The binder covers a patch of a DUF3768 domain-containing protein from Cyanophyceae where strands meet their neighbouring loops. The strands present methionine, aromatic rings and some charge, while the loops add tryptophan, tyrosine, prolines and acidic side chains. The binder is a nanobody, which reaches this surface with its variable loops, CDR1, CDR2 and CDR3.

Target sequence: MTNQTEKNSTAQICALNDKFRQTFDAKLGKVVITQVVGCLNTNQLQKLLQAVKQFSDFNENNDPWKEHDMGKIELFDEKFFFKIDYFDRQKYQQGIGSEEPYNVDKTFRVMTIMLASEY

Starting nanobody: EVQLVESGGGLVQPGGSLRLSCAASGFDVSRYTMGWFRQAPGQEREFVAAIIGPFDITDYSDSAEGRFTISRDNAKNTVYLQMNSLKPEDTGVYFCAREKRHSPPFDFDVWGQGTQVTVSS

Computed backbone of the complex, before any changes:
């Protein structure tokens, strides 16, 4: 893989991850919240989901792969974490990952929102 | 060449402490989720602890929670497992592992050869 080809696919992955995080677009994947996050009251949960959608604090230290696939959010004196995982669309039920995260036809995204302690 | 080398194992009495080290070469530990696993004779390898890629987020098995601490030193490219209040059931070979990029959670692709921990009177 050439350096330019890798940069192009990374940028595509980043754009898809941003779109999915910002919109929760069901065509790209699904959003899962953990049981503990699900116990938040309605107002707290809405604020957390909005903070995930609006998250932009990516830098070289916390996003070294430049994919925007993970982030940490501090709210309500708690630390929350979101992570986007890439699954093969045809083998999703088997838990098989995608080797082509830039390819929306082959990749099903799962974004999990959890307490940092639940990873 | 990508390698993980564990050290720091040994024989210790119940209630004692050990610090395991996992020296990595060929890649930057700060960019990957790293884990510790253990295996007793005749048993399957089991999860002990993980530290998430660029974050200070850690995860522990039920048996490790409260007693073990995973950490890393990015300058030394090394991951540690501080084990306190050791019990005979903690006996086994401890492995360091690197989580594969672009995979489902807990899919580890690089493993060390392990270091023996024995907890006995």
């Amino acid at each position: 893989m050439t350096n330019q080809t890798e940069k192009n696919s990374t940028a595509q992955i980043c754009a898809l991850n941003d779109k999915f995080r910002q919109t929760f677009d069901a065509k790209l994947g699904k959003v899962v919240i953990t049981q503990v996050v699900g116990c938040l009251n309605t107002n707290q949960l809405q604020k957390l989901l909005q903070a995930v959608k609006q998250f932009s604090d990516f830098n070289e230290n916390n996003d070294p792969w430049k994919e925007h696939d993970m982030g940490k959010i501090e709210l309500f004196d708690e630390k929350f974490f979101f992570k986007i995982d890439y699954f093969d669309r045809q083998k999703y039920q088997q838990g098989i990952g995608s080797e082509e995260p830039y390819n929306v036809d082959k990749t099903f995204r799962v974004m999990t929102i959890m307490l940092a302690s639940e990873y | 060449e990508v390698q993980l080398v564990e050290s720091g194992g040994g024989l210790v009495q119940p209630g004692g402490s050990l610090r395991l080290s996992c020296a990595a070469s060929g890649f930057d530990v700060s960019r990957y989720t790293m884990g510790w696993f253990r295996q007793a004779p005749g048993q399957e390898r089991e999860f002990v602890a993980a530290i998430i890629g660029p974050f200070d987020i850690t995860d522990y098995s039920d048996s490790a929670e409260g007693r073990f601490t995973i950490s890393r030193d990015n300058a030394k490219n090394t991951v540690y497992l501080q084990m306190n209040s050791l019990k005979p059931e903690d006996t086994g070979v401890y492995f360091c592992a690197r989580e594969k990029r672009h995979s489902p959670p807990f899919d580890f692709d690089v493993w060390g050869q392990g270091t023996q921990v024995t907890v006995s009177s």

All structures and outcomes here are computed predictions, with no experimental measurement behind them. Residues are numbered sequentially along each chain, without an antibody numbering scheme. Each design mutates the reference, meaning the best nanobody so far, and is compared with it. The starting nanobody is the first reference.

The first design carries R101K in CDR3, where the arginine lies against target W65 and forms salt bridges with target E67 and D69. It is predicted to bind worse. The variant cannot be placed reliably, so its contacts are unknown. Since lysine keeps the positive charge, arginine's longer reach or flat guanidinium group may matter as well.

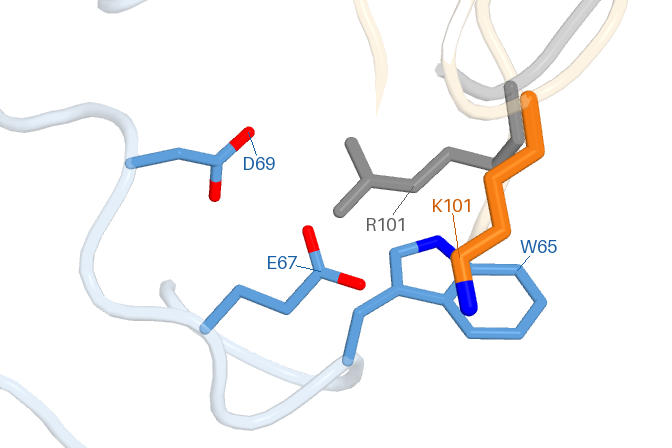
R101K beside target W65, E67 and D69, with the old side chain in gray, the new one in orange and target residues in blue. Dashes in these pictures mark polar contacts in a single prediction; only those that persist from model to model count as bonds in the text.

R101M replaces the same arginine, between target W65 and the acidic pair, with a flexible, uncharged chain. Predicted affinity falls, and the binding geometry is uncertain. Methionine could in principle rest on a tryptophan, but it cannot form salt bridges, which may account for the loss.

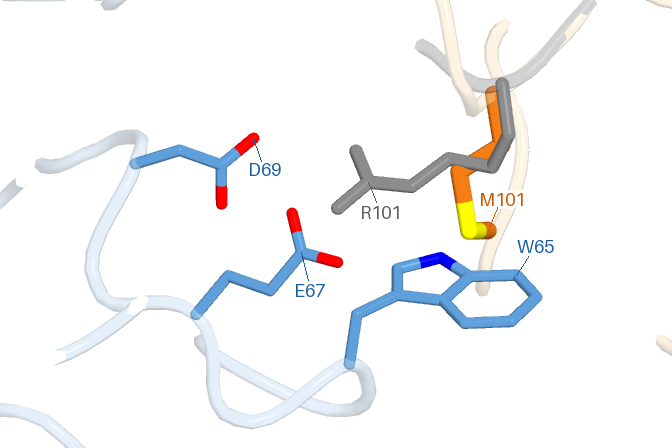
R101M laid onto the earlier design's pose, with target W65, E67 and D69.

Next door, H102F changes a histidine that hydrogen-bonds to target E67 and also rests against target Y86 and P101. The modelled interaction gets weaker. No dependable pose emerges, but phenylalanine keeps a ring while giving up the polar nitrogens, so the missing partner for E67 is a plausible cause.

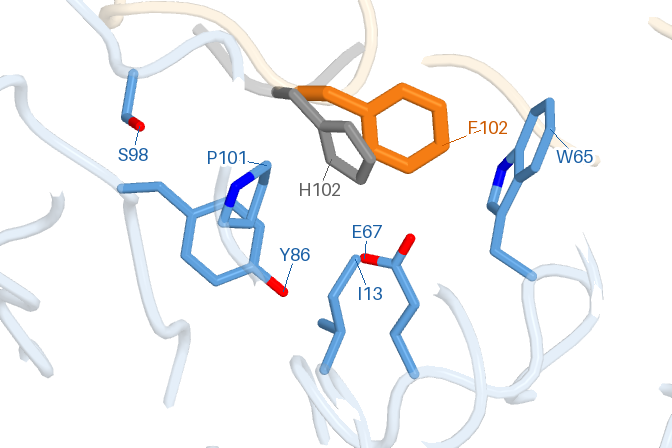
H102F laid onto the earlier design's pose, among target residues including E67, Y86 and P101.

In CDR2, D59E lengthens an aspartate that touches target Y119. Predicted affinity is about the same, and the reference stays. The glutamate keeps that contact and also reaches target S117, a reminder that touching more of the target need not improve a prediction.

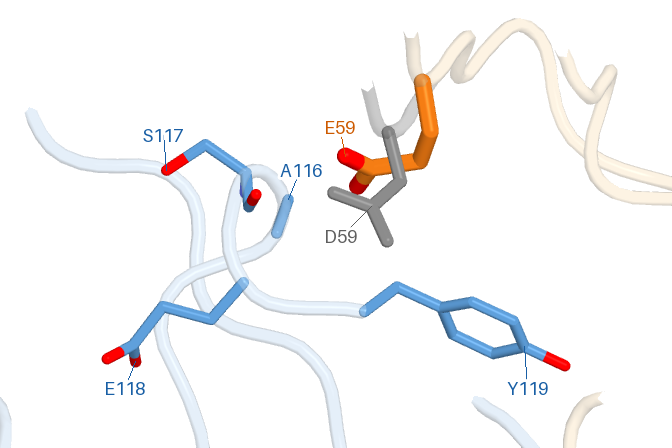
D59E with target A116, S117, E118 and Y119.

R101W puts a large aromatic group in place of the arginine that meets target W65, E67 and D69. This design is predicted to bind worse, and its position on the target is unresolved. A broad, flat side chain apparently cannot stand in for one that is both flat and charged.

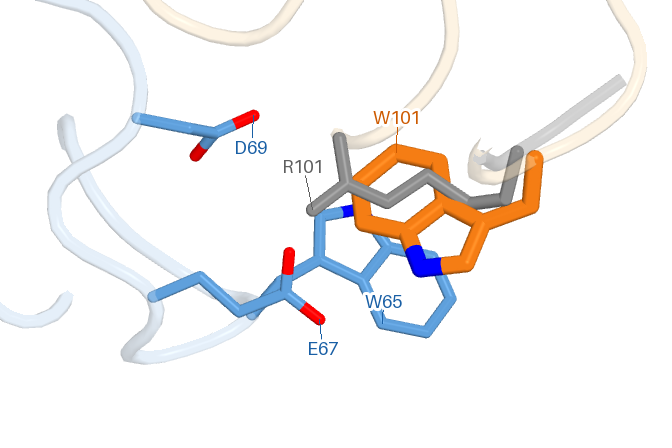
R101W laid onto the earlier design's pose, near target W65, E67 and D69.

D59A strips the carboxylate from the aspartate beside target Y119. The modelled interaction is essentially unchanged, so the starting nanobody remains the reference. Alanine still touches Y119. Together with the glutamate result, this suggests that neither charge nor length matters much here.

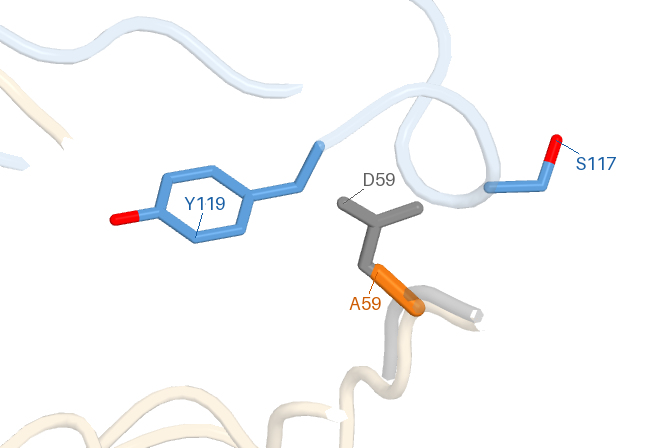
D59A with target S117 and Y119.

I52R exchanges a CDR2 isoleucine, also in contact with target Y119, for a long, positively charged residue. Predicted affinity rises, and this design becomes the reference. The arginine stays against Y119, and binder I57 now touches that tyrosine too. Guanidinium groups pair well with aromatic rings, so a better fit around the tyrosine is a reasonable inference.

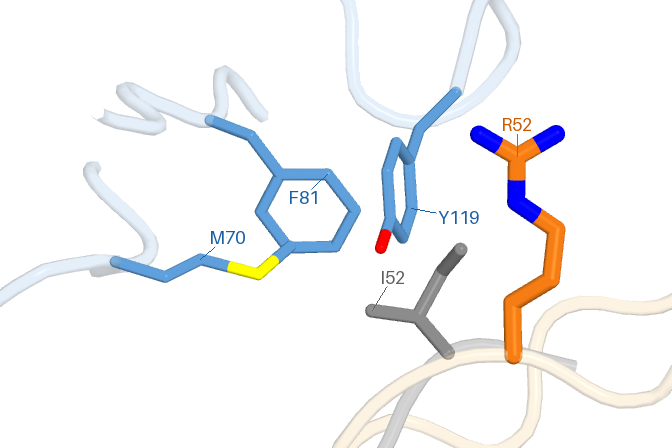
I52R with target M70, F81 and Y119.

The next design combines R31K in CDR1 with P105H in CDR3. In the reference, binder R31 lies against target W65 and makes a backbone hydrogen bond to it, while binder P105 has no consistent contact. The pair is predicted to bind better, and both mutations are carried forward. Lysine retains the W65 interactions and adds contact with target P64, and histidine hydrogen-bonds to the backbone of target G95. Either could help, and their effects cannot be separated.

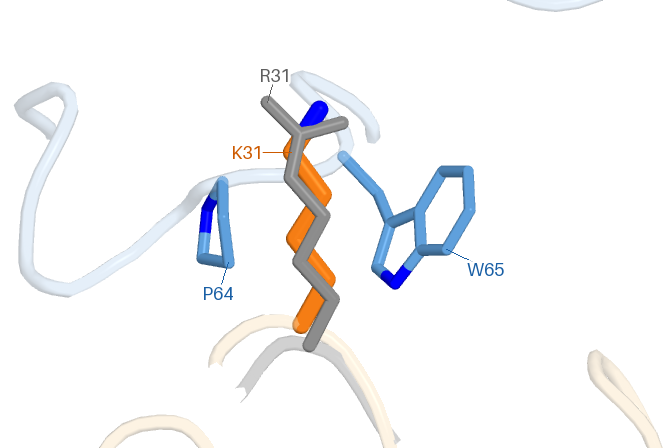
R31K with target P64 and W65.

R52T shortens the arginine lying on target Y119 to a small, branched, polar residue. The modelled interaction weakens. Threonine still touches the tyrosine, but binder P54 loses contact with target P64. Like the original isoleucine, threonine lacks arginine's reach and charge, which may be why both fare less well.

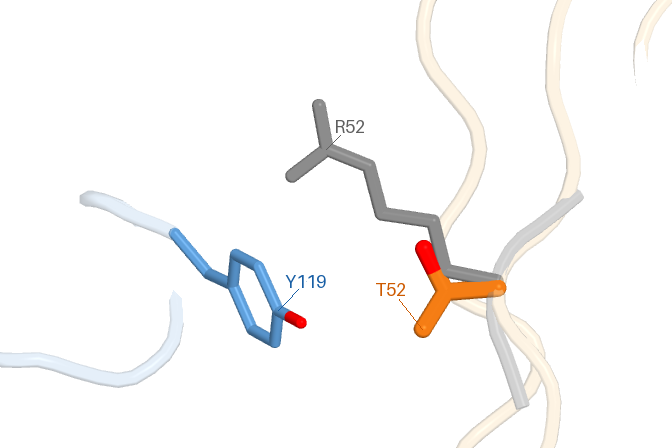
R52T beside target Y119.

F55Y adds a hydroxyl to a CDR2 ring nestled among target N62, M70, G71, K72 and F81. The modelled interaction gets stronger, making this the new reference. Tyrosine keeps all those neighbours and gains a hydrogen bond to the backbone of K72. The likely benefit is that it satisfies a polar group on a target strand without sacrificing the ring's packing.

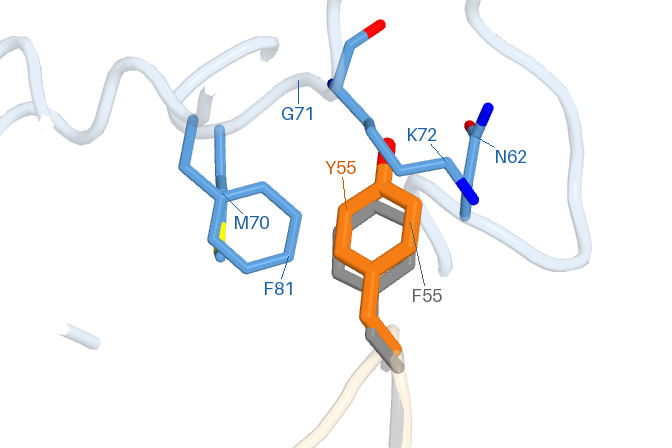
F55Y among target N62, M70, G71, K72 and F81.

Y55E and R101E together introduce glutamates in place of that tyrosine and of the arginine, which now contacts target W65 and pairs with target E67. Predicted affinity falls sharply, and no trustworthy pose remains. Plausibly, one glutamate puts a charge into a partly hydrophobic site while the other repels E67, though the loss cannot be divided between them.

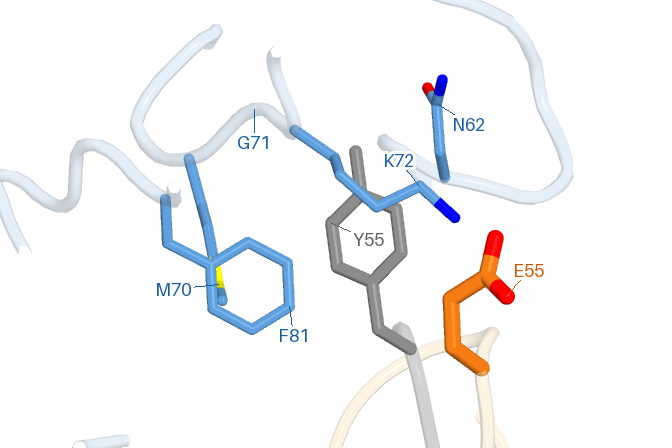
Y55E laid onto the earlier design's pose, with target N62, M70, G71, K72 and F81.

R52Y offers target Y119 another aromatic ring in place of the arginine that rests on it. The design is predicted to bind worse. The new tyrosine touches Y119 as well, so contacts alone do not explain the result. With isoleucine, threonine and tyrosine all behind arginine, a long cationic side chain seems to count for more than bulk.

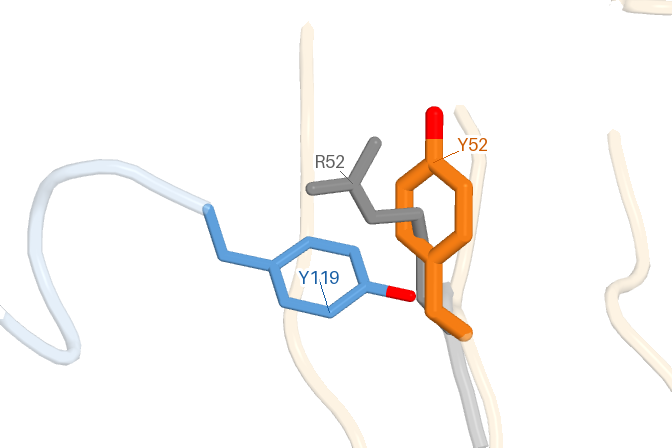
R52Y beside target Y119.

R101Y substitutes a hydroxyl-bearing ring for the arginine that leans on target W65 and forms a salt bridge with target E67. The modelled interaction becomes far weaker. Tyrosine nevertheless touches both residues and hydrogen-bonds to E67. A neutral hydrogen bond appears to be a poor replacement for the salt bridge, and the earlier lysine result suggests that the shape of the charged group matters too.

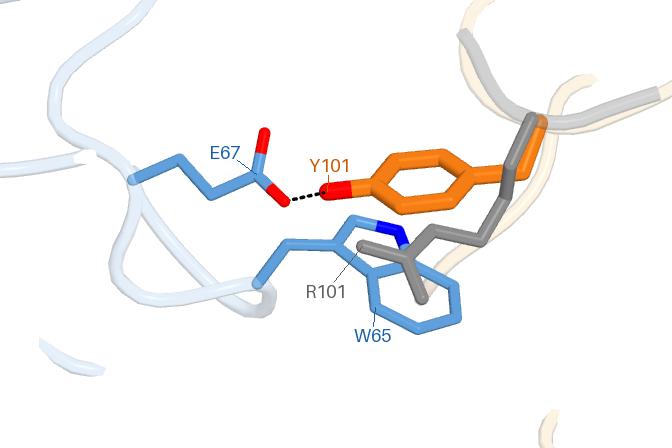
R101Y with target W65 and E67.

In CDR1, Y32F removes the hydroxyl from a tyrosine that sits against target W65. Predicted affinity holds about level, and the reference keeps its tyrosine. Phenylalanine makes the same contact, implying that the ring does most of the work.

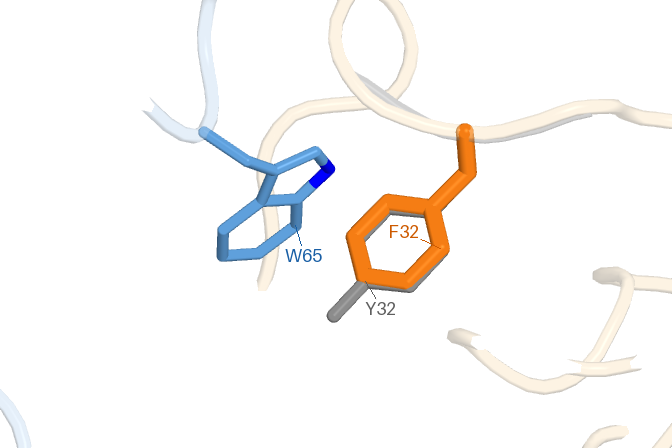
Y32F beside target W65.

G53V adds a branched side chain at a CDR2 glycine that only grazes target Y119. This design is predicted to bind better and becomes the reference. Valine itself hardly reaches the tyrosine either. Elsewhere, binder P104 gains contact with target D85, and binder P54 loses contact with target P64. These changes offer no clear explanation, though valine may restrict the loop to a favorable shape.

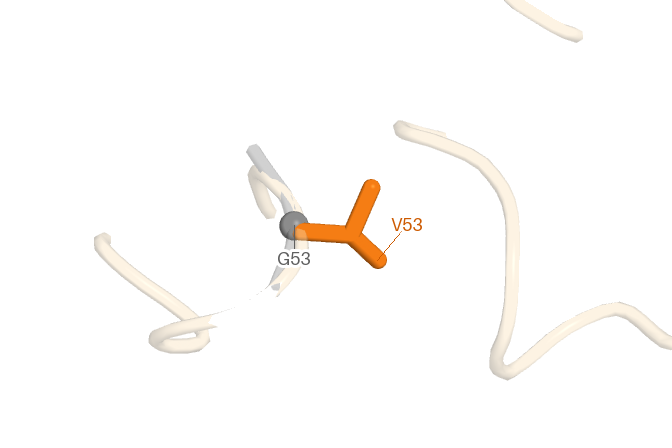
G53V, with no target residue close enough to be drawn.

P104H replaces a CDR3 proline that fits against target D85, F87 and G97. Predicted affinity drops. Histidine retains D85 and F87 as neighbours but no longer meets G97. Proline's compact ring may suit this spot better, or its rigid backbone may help hold the loop in place.

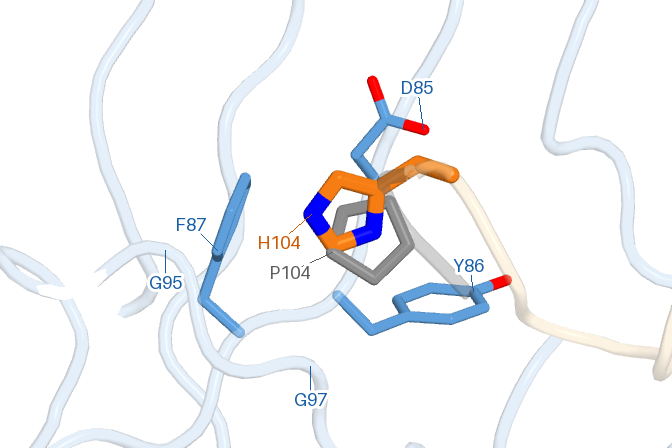
P104H with target D85, Y86, F87, G95 and G97.

Y32L and I57L place leucines at the binder tyrosine touching target W65 and the isoleucine touching target F81 and Y119. Together they weaken the modelled interaction. Both leucines keep the same partners, leaving the cause unclear. The lost aromatic ring, the altered branching or both could loosen the fit.

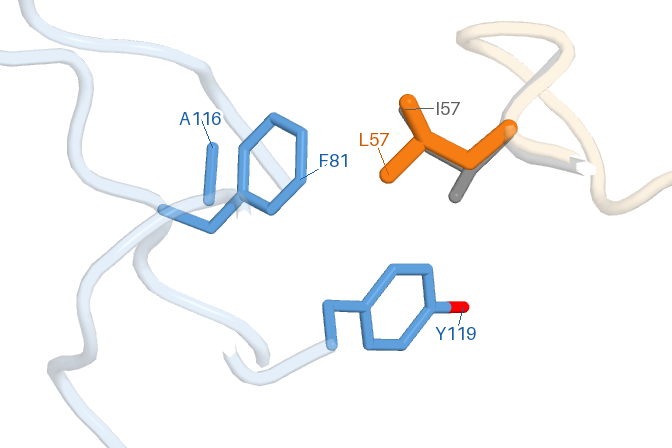
I57L with target F81, A116 and Y119.

H102R changes the histidine that hydrogen-bonds to target E67 and lies against target Y86 and P101. The design is predicted to bind about as well as the reference, which is kept. Arginine forms a salt bridge with E67 and preserves the Y86 and P101 contacts. Set beside the phenylalanine result, this suggests that the position needs a polar partner for E67, a role either residue can fill.

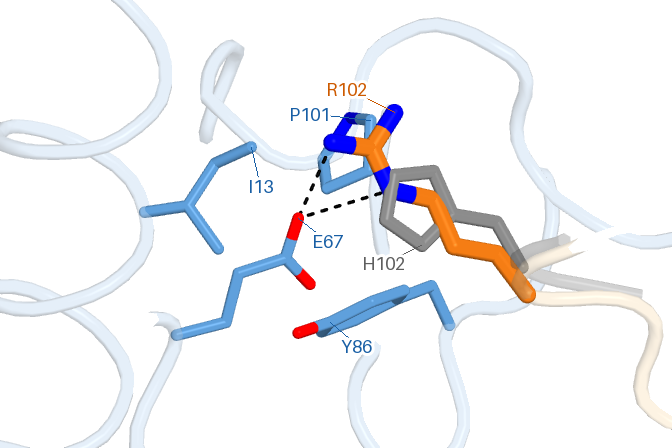
H102R with target I13, E67, Y86 and P101.

P54S and H105P remove a proline from CDR2 and restore one in CDR3. In the reference, binder P54 touches target N62, while binder H105 rests on target G95 and hydrogen-bonds to its backbone. Predicted affinity falls steeply. Serine hydrogen-bonds to the backbone of N62, and binder R52 gains a hydrogen bond to target Y119, but the restored proline makes no lasting contact. Binder K31 also loses target P64, and binder P104 loses target D85 and F87. The new bonds apparently cannot offset this wider loosening, which cannot be assigned to either mutation alone.

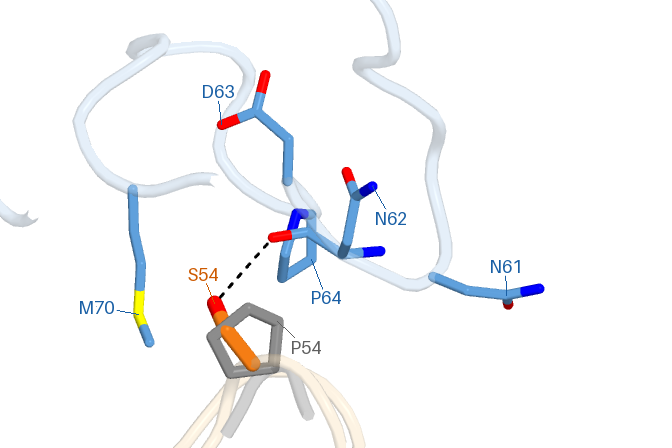
P54S with target N61, N62, D63, P64 and M70.

The best design overall is the reference established by G53V. It carries R31K, I52R, G53V, F55Y and P105H, is predicted to bind far better than the starting nanobody, and has a confidently modelled interface.

Its sequence: EVQLVESGGGLVQPGGSLRLSCAASGFDVSKYTMGWFRQAPGQEREFVAAIRVPYDITDYSDSAEGRFTISRDNAKNTVYLQMNSLKPEDTGVYFCAREKRHSPHFDFDVWGQGTQVTVSS

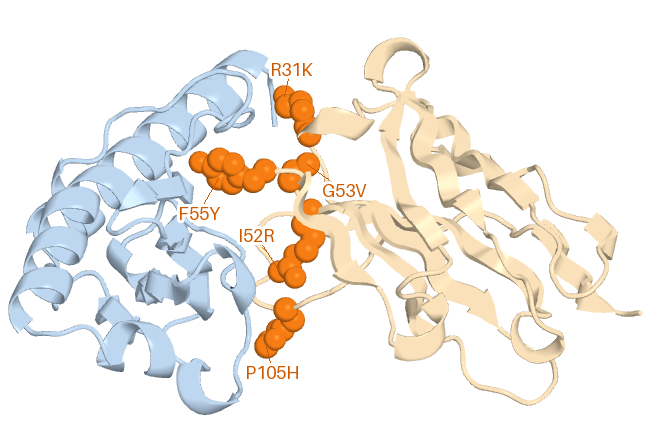
The whole final complex, with the target in pale blue, the binder in pale orange and side chains that differ from the start as orange spheres.

Against this target, the predictions favor a CDR3 that meets the acidic loops with positive and polar groups. Binder position 101 calls for arginine, lying on target W65 and paired with target E67, as every replacement tried lowers predicted affinity. Position 102 accepts histidine or arginine as a further partner for E67, and binder K100, which is never varied, forms a salt bridge with target E99. Proline is preferred to histidine at 104, against target D85, F87 and G97. Histidine at 105 and lysine at 31 are supported as a pair.

In CDR2, the predictions favor tyrosine at 55, combining ring packing with a hydrogen bond to the target backbone, and arginine at 52 against target Y119. Valine is preferred to glycine at 53, probably for an indirect reason, while 59 tolerates aspartate, glutamate or alanine. In CDR1, either tyrosine or phenylalanine at 32 serves against target W65. Keeping binder P54 and I57 is the cautious choice, since each is changed only alongside another mutation. The changes to avoid, by these predictions, are replacing arginine at 52 or 101, putting a nonpolar ring at 102, and introducing acids at 55 and 101 together.